Minibinder design against a TIGR04255 family protein

The target was a TIGR04255 family protein, or possibly one domain of it. Its site combined a stretch of beta strands, bearing both nonpolar and charged side chains, with neighboring loops rich in proline.

Target sequence: MTYPTRTIALLCELLHPPVPPDPRPIQRLHNEMFEGGQPAYAGFQIGPMGPVLSNPVATPGGVSQVAFLADRLQFREERGSLTHETFAAQVREIAERSTALRSIPVYAGQQIVLRSLVNPKTATDTRTFLRERVFGFGEEMDRLGRSAQLVGLRLGFGPDPNESNAFGLRIESYNQDARSLYIEVQGSFGPIPTQDLATVESNVLRTYDFLVEKVLPFLGHFDRREPSGNDPHAGNDPKDAG

Starting binder, a 70-residue minibinder: GDKRYIKPFALANRFDEDTVRFIFVFFRIDPDGRVVILDAAMIFADPDVREVEYEFKDGDKTYRTTYRRR

Predicted complex (target, then binder):
């Protein structure tokens, strides 16, 4: 079972050794981007923690920016229209074009956060979906003496022999819409030499692939009308024609 | 390359509301300008942990560094 992904945030940080908060290299970068034509960011400003490149976002409360902090680059795309592929390419472009200008010797690591909403197809209340289908608690939660208004799980995946990065996963009922699950995937990646900045793009794509190829199918496993590994009643309640 | 120019650095940041992350990187820059990562670690700790020590072994030599966060 697959779900259309409704991504509501794409976030990325590239961690580096502290550099002086000098806006001049970023102002120069912004000018160069305009001279080249299609700039990734339309605006330049000096924020309270350093220079910022930004785009206007039509959606109220939306954000599209990269901030150049003393110890990191901080990318934020919230309530905008960027795909994860365009975001990944944009992270790489900014890293490739700013690293030498800011005298950054190495990136210590990269952190990526993807926030998405998913509506289960066979449930209208995701608190009940999580409690009964994913956790299988039934009446056990009644022992807590109060109805839960937020239900969720949090899983951490450390490095293994096949992958040196870590993933974090949070799946929760969504307070703003009872039909939706809030999904947050966090990717944590190790150091990146400055000659290998294509890696920053790849790490965004790998984090998104974990969401689409692992997390969404995992949820789909529980999103069935009658959960069962053996199904002695399959003939009485045909789900799909196949 | 000259291994005596191994450059350690460390930083820490809040990873989430319950966790601080300490990052250690040992690297060198070759004469042609290439950056070589020799070792790195991420150490996750409670928010009240202010200091972490990390040890990098390179053959029979040991490089130890301590990072204290504010």
């Amino acid at each position: 079972m697959t779900y259309p992904t409704r991504t509501i945030a794409l976030l990325c940080e590239l961690l580096h050794p502290p550099v002086p908060p000098d806006p001049r290299p970023i102002q120069r970068l912004h000018n160069e981007m305009f001279e080249g034509g299609q700039p990734a960011y339309a605006g330049f400003q000096i924020g309270p923690m350093g220079p910022v490149l930004s785009n206007p976002v039509a959606t109220p409360g939306g954000v599209s920016q990269v901030a150049f902090l003393a110890d990191r680059l901080q990318f934020r795309e919230e309530r905008g229209s960027l795909t994860h592929e365009t975001f990944a390419a944009q992270v790489r472009e900014i890293a490739e074009r700013s690293t030498a200008l800011r005298s950054i010797p190495v990136y210590a690591g990269q952190q990526i956060v993807l926030r998405s909403l998913v509506n289960p197809k066979t449930a209208t209340d995701t608190r009940t979906f999580l409690r009964e289908r994913v956790f299988g608690f039934g009446e056990e939660m009644d022992r807590l003496g109060r109805s839960a208004q937020l239900v969720g799980l949090r899983l951490g995946f450390g490095p293994d022999p096949n992958e040196s990065n870590a993933f974090g996963l949070r799946i929760e009922s969504y307070n703003q819409d009872a039909r939706s699950l809030y999904i947050e995937v966090q990717g944590s990646f190790g150091p990146i030499p400055t000659q290998d900045l294509a890696t920053v793009e790849s790490n965004v794509l790998r984090t998104y692939d974990f969401l689409v190829e692992k997390v969404l199918p995992f949820l789909g496993h529980f999103d069935r009308r009658e959960p069962s590994g053996n199904d002695p009643h399959a003939g009485n309640d045909p789900k799909d024609a196949g | 390359g000259d291994k005596r120019y191994i450059k350690p650095f460390a930083l820490a940041n809040r990873f989430d509301e319950d966790t601080v992350r300490f990052i250690f990187v040992f690297f060198r820059i070759d004469p042609d300008g290439r950056v070589v990562i020799l070792d790195a670690a991420m150490i996750f700790a409670d928010p009240d942990v202010r200091e972490v020590e990390y040890e990098f072994k390179d053959g029979d030599k040991t490089y130890r560094t301590t990072y204290r966060r504010r």

All structures and outcomes described here came from computational predictions assessed at the interface, and none was measured. Three strands of the binder faced the site. Each design changed the parent sequence, meaning the best binder up to that point, and was compared with it.

Design 1. Phe27Tyr added a hydroxyl to a ring in the binder's second strand that lay against the target's Pro105 and Val106. Predicted affinity was essentially unchanged, and the parent sequence was kept. Tyrosine met the same residues, so the hydroxyl apparently neither helped nor interfered.

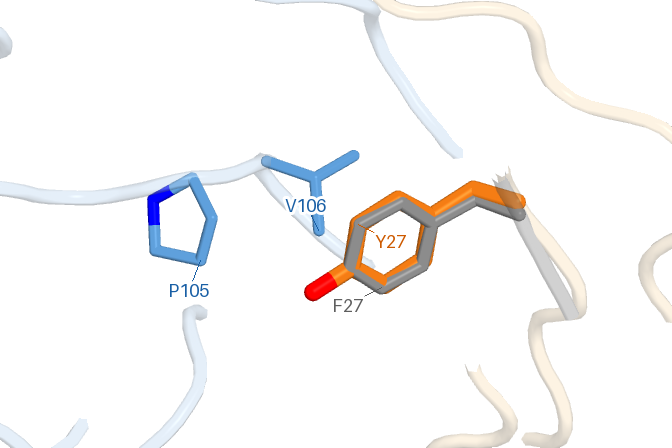
Phe27Tyr beside target Pro105 and Val106, with the old side chain in gray, the new one in orange and target residues in blue. Only one of the repeated predictions is pictured each time, with dashes for its possible hydrogen bonds; the text goes by what most predictions agree on, which may be fewer bonds.

Design 2. Phe15Leu, Asp16Glu and Ala40Leu were made together. In the first strand, Phe15 had rested on the target's Gln111 and Gln186, and Asp16 had formed a salt bridge with its Arg154; Ala40, in the third strand, had touched its Pro191. The design underperformed in silico and was dropped. It had no reliable pose, so a lost aromatic surface and crowding at the proline remained only possible explanations.

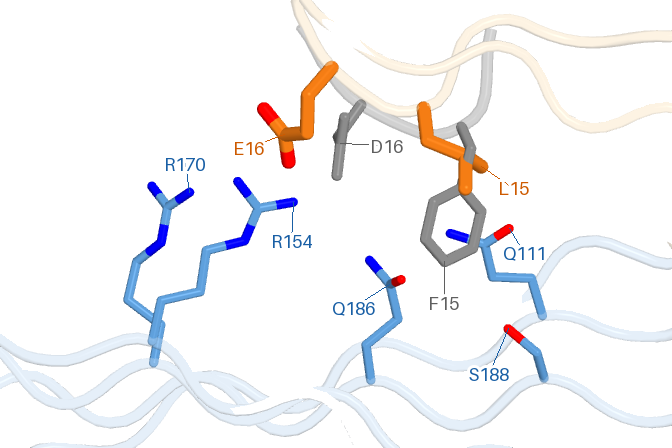
Phe15Leu and Asp16Glu laid onto the earlier design's pose, near target Gln111, Arg154 and Gln186.

Design 3. This design combined Asp16Asn, Val25Phe and Phe27Met. Asp16 had paired with the target's Arg154, Val25 in the second strand had sat against its Ala108 and Pro191, and Phe27 had covered its Pro105 and Val106. Predicted affinity decreased sharply, and the changes were discarded. The binder could not be placed with confidence. A phenyl ring may have been too large for the valine's space, although no change was isolated.

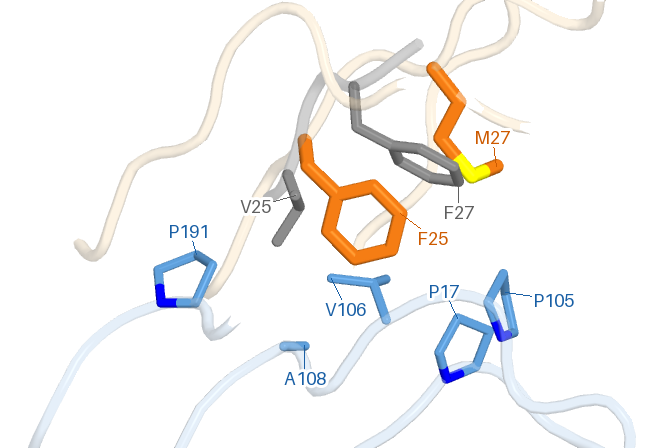
Val25Phe and Phe27Met with target Pro105, Val106, Ala108 and Pro191.

Design 4. Ile23Phe and Val25Phe enlarged neighboring side chains that both met the target's Ala108, with Val25 also reaching its Pro191. Met42Asp put a charge in place of a third-strand methionine lying on the target's Phe189. The result was a much poorer predicted binder, without a dependable pose, and was not kept. Either the extra bulk or a carboxylate beside a nonpolar ring could have been responsible.

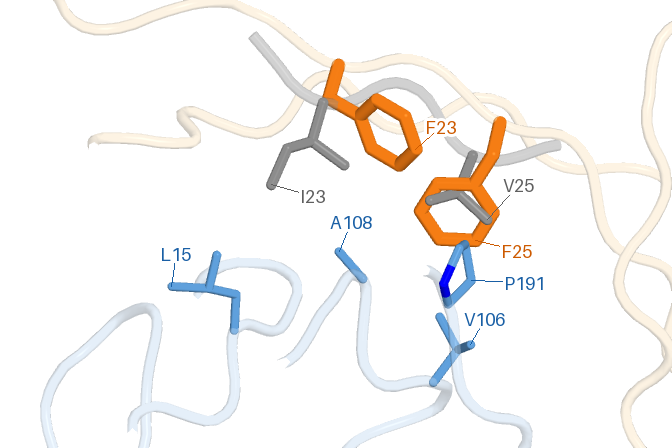
Ile23Phe and Val25Phe with target Leu15, Val106, Ala108 and Pro191.

Design 5. Phe27Gly removed the side chain that covered the target's Pro105 and Val106. The design performed about as well as the parent sequence in silico and did not replace it. Gly27 made no consistent contact, but binder Ile6 now met the target's Val106, Leu11 reached its His16, and Phe15 formed a backbone hydrogen bond with its Gln186. These gains may have offset the loss of the ring.

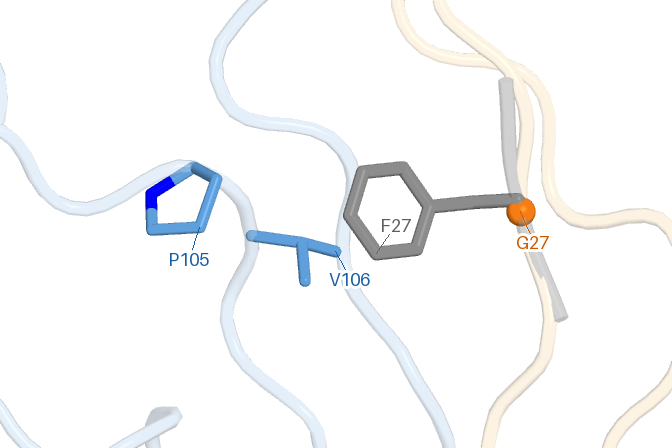
Phe27Gly beside target Pro105 and Val106.

Design 6. Val25Ala shortened the side chain lying against the target's Ala108 and Pro191. Predicted affinity fell steeply, and the valine stayed. No trustworthy pose emerged, but this single change showed that the position mattered. Valine probably filled a space that alanine could not, and its branched side chain, which favors beta structure, may also have steadied the strand.

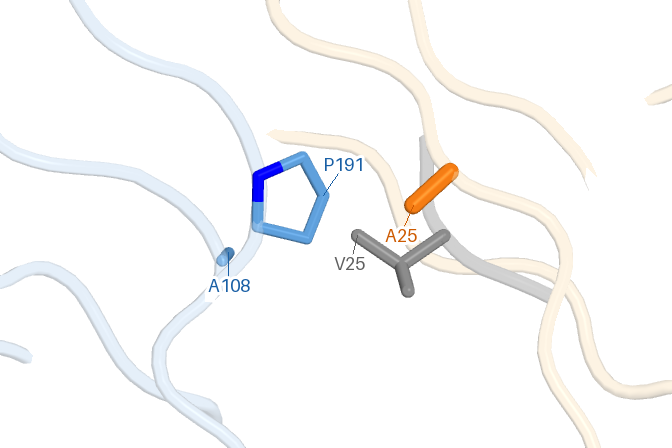
Val25Ala with target Ala108 and Pro191.

Design 7. Asp16Glu, now alone, lengthened the acid that paired with the target's Arg154. There was no appreciable change in predicted affinity, and the parent sequence stood. Glu16 lost the salt bridge and lay close to the like charge of the target's Glu184. The contacts did not explain why this cost so little, though binder Asp18 offered Arg154 another partner. The change was probably not the sole cause of the loss in design 2.

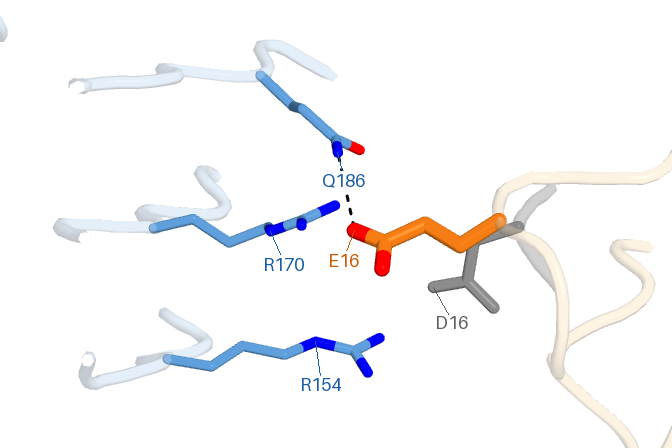
Asp16Glu near target Arg154, Arg170 and Gln186.

Design 8. Ile37Tyr placed an aromatic ring in the third strand, where isoleucine had nestled against the target's Pro191 and Pro193. This design underperformed badly in silico and was set aside. Its pose was uncertain. Aromatic rings often stack well on proline, but this spot seemed to need the compact, branched shape of isoleucine.

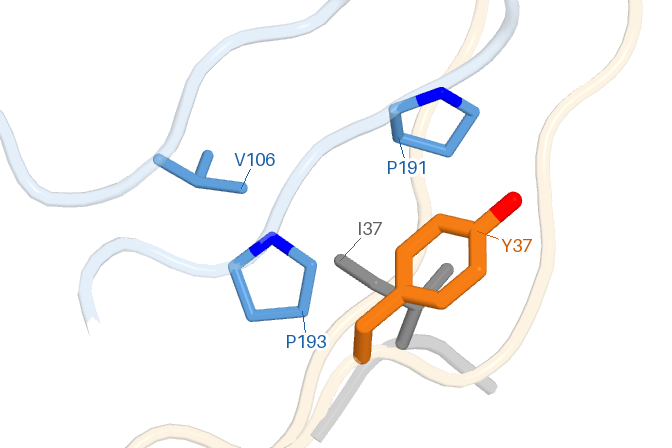
Ile37Tyr laid onto the earlier design's pose, with target Val106, Pro191 and Pro193.

Design 9. Asp16Asn, Arg34Tyr and Ile37Ser came together. Asp16 had bridged to the target's Arg154, Arg34 in the third strand had only grazed its Gln195, and Ile37 had lain on its Pro191 and Pro193. A far poorer predicted binder resulted and was discarded. With no credible pose, the cause could not be assigned, but a small polar serine failing to cover the prolines would fit the sensitivity seen in design 8.

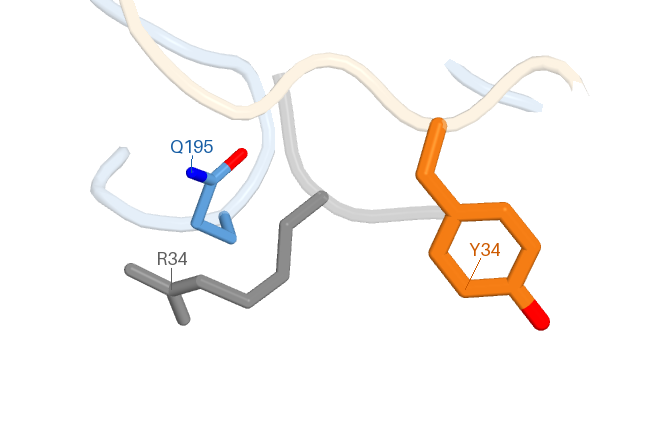
Arg34Tyr laid onto the earlier design's pose, beside target Gln195.

Design 10. Phe9Gln exchanged a first-strand ring, in contact with the target's Pro17, Val106 and Ala108, for a polar amide. Predicted affinity held level, and the change was not adopted. Gln9 retained only the Pro17 contact, which suggested that the ring's wider reach contributed little.

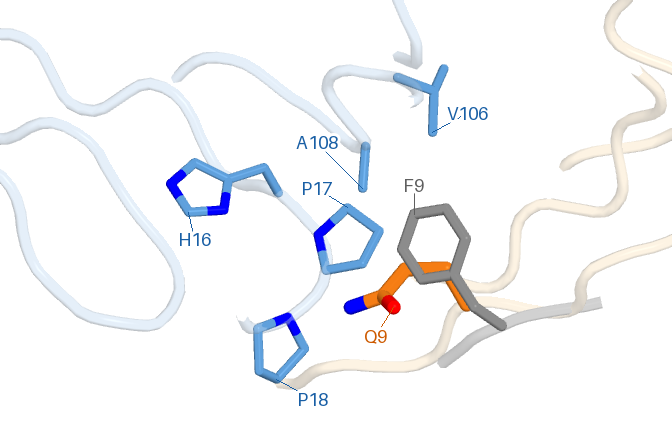
Phe9Gln with target His16, Pro17, Pro18, Val106 and Ala108.

Design 11. The changes were Asn13Asp, Val35Thr and Met42Lys. Asn13, in the first strand, had lightly brushed the target's Glu13, Leu15 and Arg72. Val35, in the third, had lain against its Val106 and Pro193, with a backbone hydrogen bond to its Gln195, and Met42 had met its Phe189. Predicted affinity decreased, so none was kept. No pose was reliable. Added polarity at nonpolar contacts, or an acid near the target's Glu13, might have been the cause.

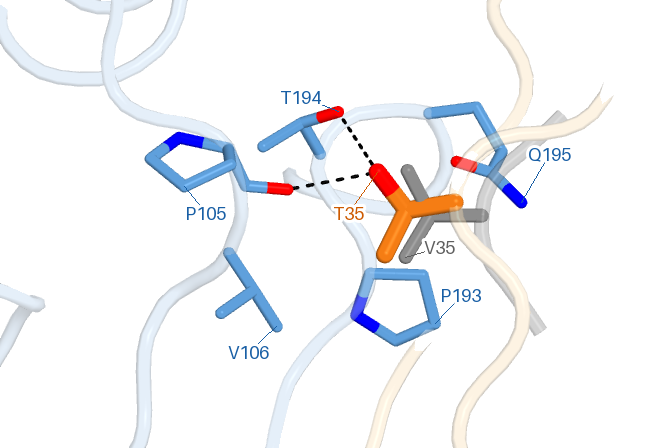
Val35Thr with target Val106, Pro193 and Gln195.

Design 12. Phe15Leu, Asp16Asn and Val25Met altered the residues that had contacted, respectively, the target's Gln111 and Gln186, its Arg154, and its Ala108 and Pro191. The parent sequence outperformed this design in silico and was retained. The variant's placement was again uncertain. It shared the loss of the Phe15 ring with design 2 and also disturbed the sensitive Val25, but these effects could not be separated from that of removing the charge.

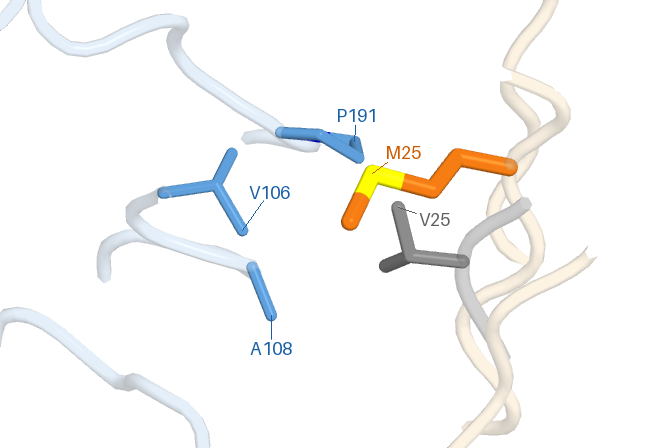
Val25Met with target Val106, Ala108 and Pro191.

Design 13. Leu11Met put a longer, unbranched side chain in the first strand, where leucine had touched the target's Leu15. Predicted affinity increased greatly, and this design became the parent sequence. Met11 kept that contact and extended to the target's Asp71, while binder Phe9 gained a contact with its Pro18. The flexible methionine probably followed the surface more closely, though these modest additions did not fully explain so large a gain.

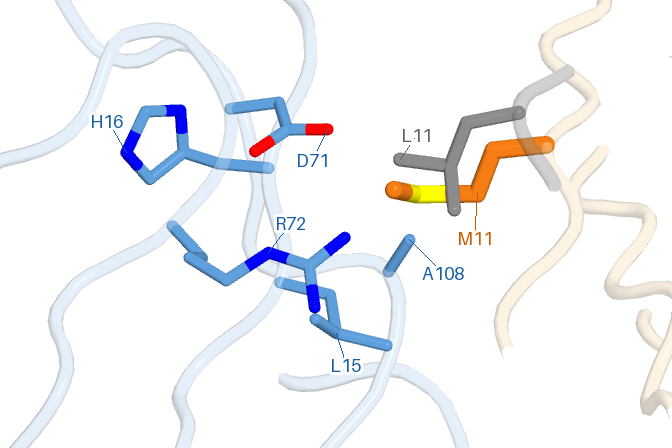
Leu11Met with target Leu15, His16, Asp71 and Arg72.

Design 14. Phe15Trp enlarged a ring that, in the new parent sequence, rested on the target's Gln186. The design was a better predicted binder and was carried forward with Met11. Trp15 spread across the target's Gln111, Gln186, Gly187 and Ser188. Glycine leaves a strand's backbone exposed, and the broad, flat indole probably covered this shallow surface better than a phenyl ring.

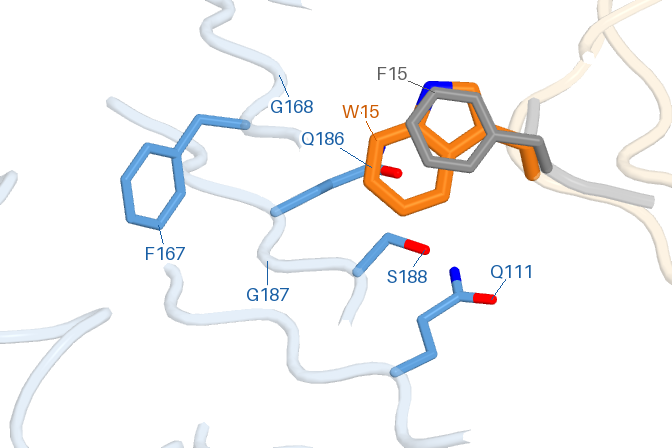
Phe15Trp with target Gln111, Phe167, Gln186, Gly187 and Ser188.

Design 15. Phe9His, Arg21Val and Phe27Trp were combined. Phe9 had by now contacted the target's His16, Pro17, Pro18 and Ala108; Arg21, in the second strand, had hydrogen-bonded to its Gln111 and Ser188; and Phe27 still covered its Pro105 and Val106. The design outperformed the parent sequence in silico and replaced it. His9 kept only Pro17, Val21 scarcely reached Gln111, and Trp27 met the same residues as before. Elsewhere, binder Trp15 lost the target's Gln111 and Met42 lost its Phe189, but Asn13 settled on its Leu15 and formed hydrogen bonds with its Glu13 and Arg72. That rearrangement may have supplied the gain, which could not be credited to any single change.

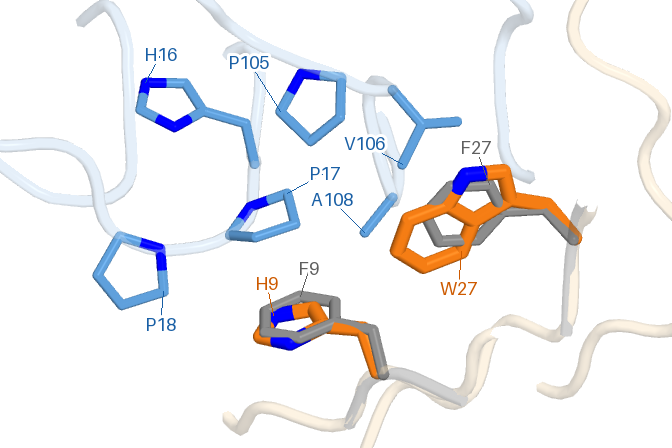
Phe9His and Phe27Trp with target Pro17, Pro18, Pro105 and Val106.

Design 16. Met42Gln introduced an amide where methionine now lay on the target's Asn165 and Ser188. Predicted affinity stayed about the same, and methionine was retained. Gln42 hydrogen-bonded to both the backbone and side chain of Ser188, and binder Trp15 regained the target's Gln111. The new polar bonds may merely have repaid the cost of shedding water and losing methionine's packing.

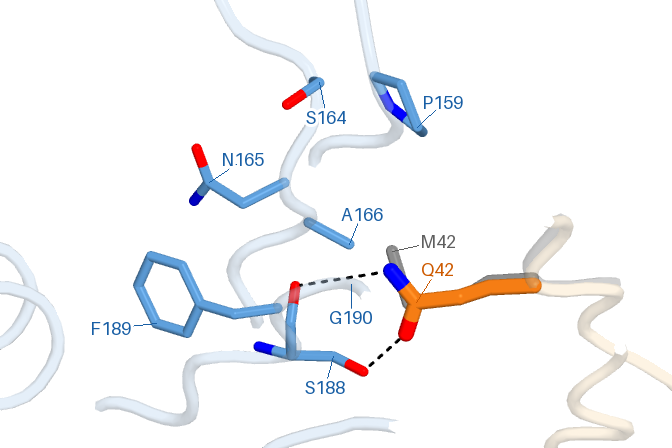
Met42Gln with target Asn165, Ala166, Ser188 and Phe189.

Design 17. Arg14Pro and Ala40Ser accompanied Met42Gln. Arg14, in the first strand, had made slight contact with the target's Gln111, Ala40 had sat on its Pro191, and Met42 on its Asn165 and Ser188. Predicted affinity decreased heavily, and the design was dropped. Ser40 still met Pro191, but Pro14 and Gln42 only skimmed the target. Binder His9, Met11 and Asn13 lost their respective contacts with the target's Pro17, Asp71 and Glu13, although Lys7 reached its Pro17 and Arg34 gained a salt bridge with its Asp196. Since Met42Gln alone was tolerated, a plausible cause was proline, which lacks a backbone amide hydrogen, distorting the first strand; an effect of the serine was not excluded.

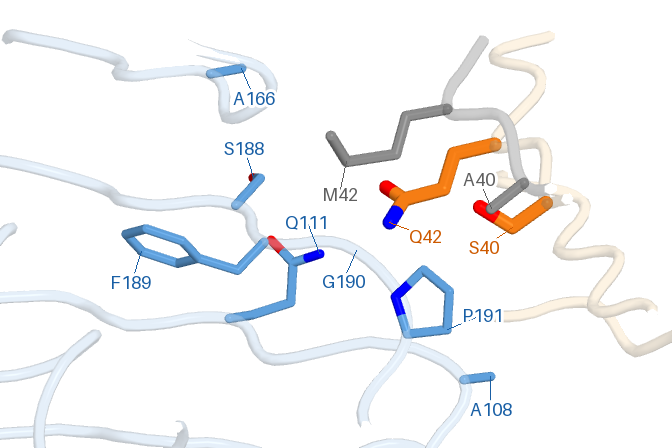
Met42Gln and Ala40Ser with target Ala108, Gln111, Phe189, Gly190 and Pro191.

Design 18. Ile23Leu moved the branch point of a second-strand side chain that touched the target's Ala108. It was neither a better nor a poorer predicted binder, and isoleucine stayed. Leu23 met the target's Leu15 instead, binder Met11 gained its His16, and Met42 traded its Asn165 for Phe189. One set of contacts apparently substituted for another.

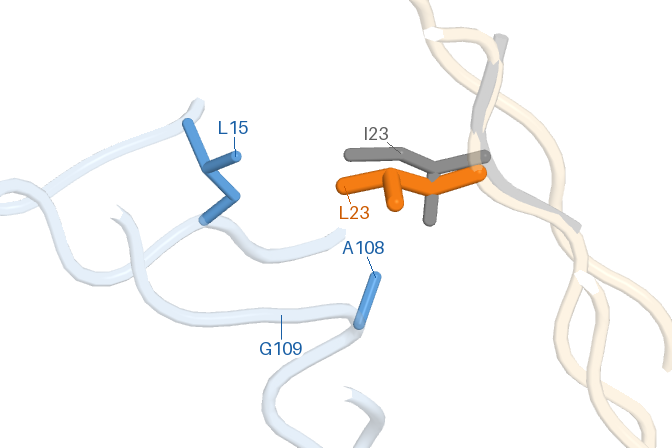
Ile23Leu with target Leu15, Ala108 and Gly109.

Design 15 was the best overall, carrying Phe9His, Leu11Met, Phe15Trp, Arg21Val and Phe27Trp. It was a far better predicted binder than the starting sequence, and its interface was modeled with confidence.

Final binder sequence: GDKRYIKPHAMANRWDEDTVVFIFVFWRIDPDGRVVILDAAMIFADPDVREVEYEFKDGDKTYRTTYRRR

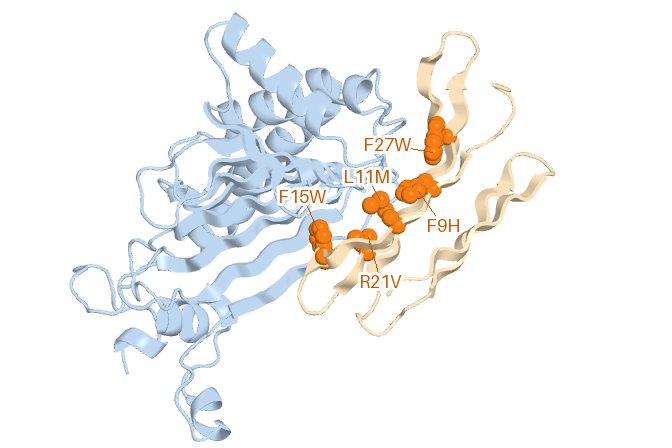
The whole final complex, with the target in pale blue, the binder in pale orange and side chains that differ from the start as orange spheres.

Overall, the predictions favored compact, branched nonpolar side chains against the target's Ala108, Pro191 and Pro193, supplied by binder Val25 and Ile37, with Ile23, Val35 and Ala40 alongside. In the first strand they favored a long, flexible methionine at position 11, reaching the target's Leu15 and Asp71, and a broad tryptophan at position 15, covering its Phe167 and Gln186 to Ser188. Polar contacts completed the modeled interface: binder Asn13 hydrogen-bonded to the target's Glu13, Arg72 and Gln111, Asp16 and Asp18 paired with its Arg154, and Glu17 with its Arg170. None of these was individually shown to be essential. Binder positions 9 and 27 were permissive, while position 23 accepted leucine and position 42 glutamine.

The predictions argued most clearly against shrinking Val25 to alanine or enlarging Ile37 to tyrosine. On the weaker evidence of combined changes, they also disfavored bulky residues at position 25, serine at 37, leucine at 15, a charge at 42 and proline within the first strand.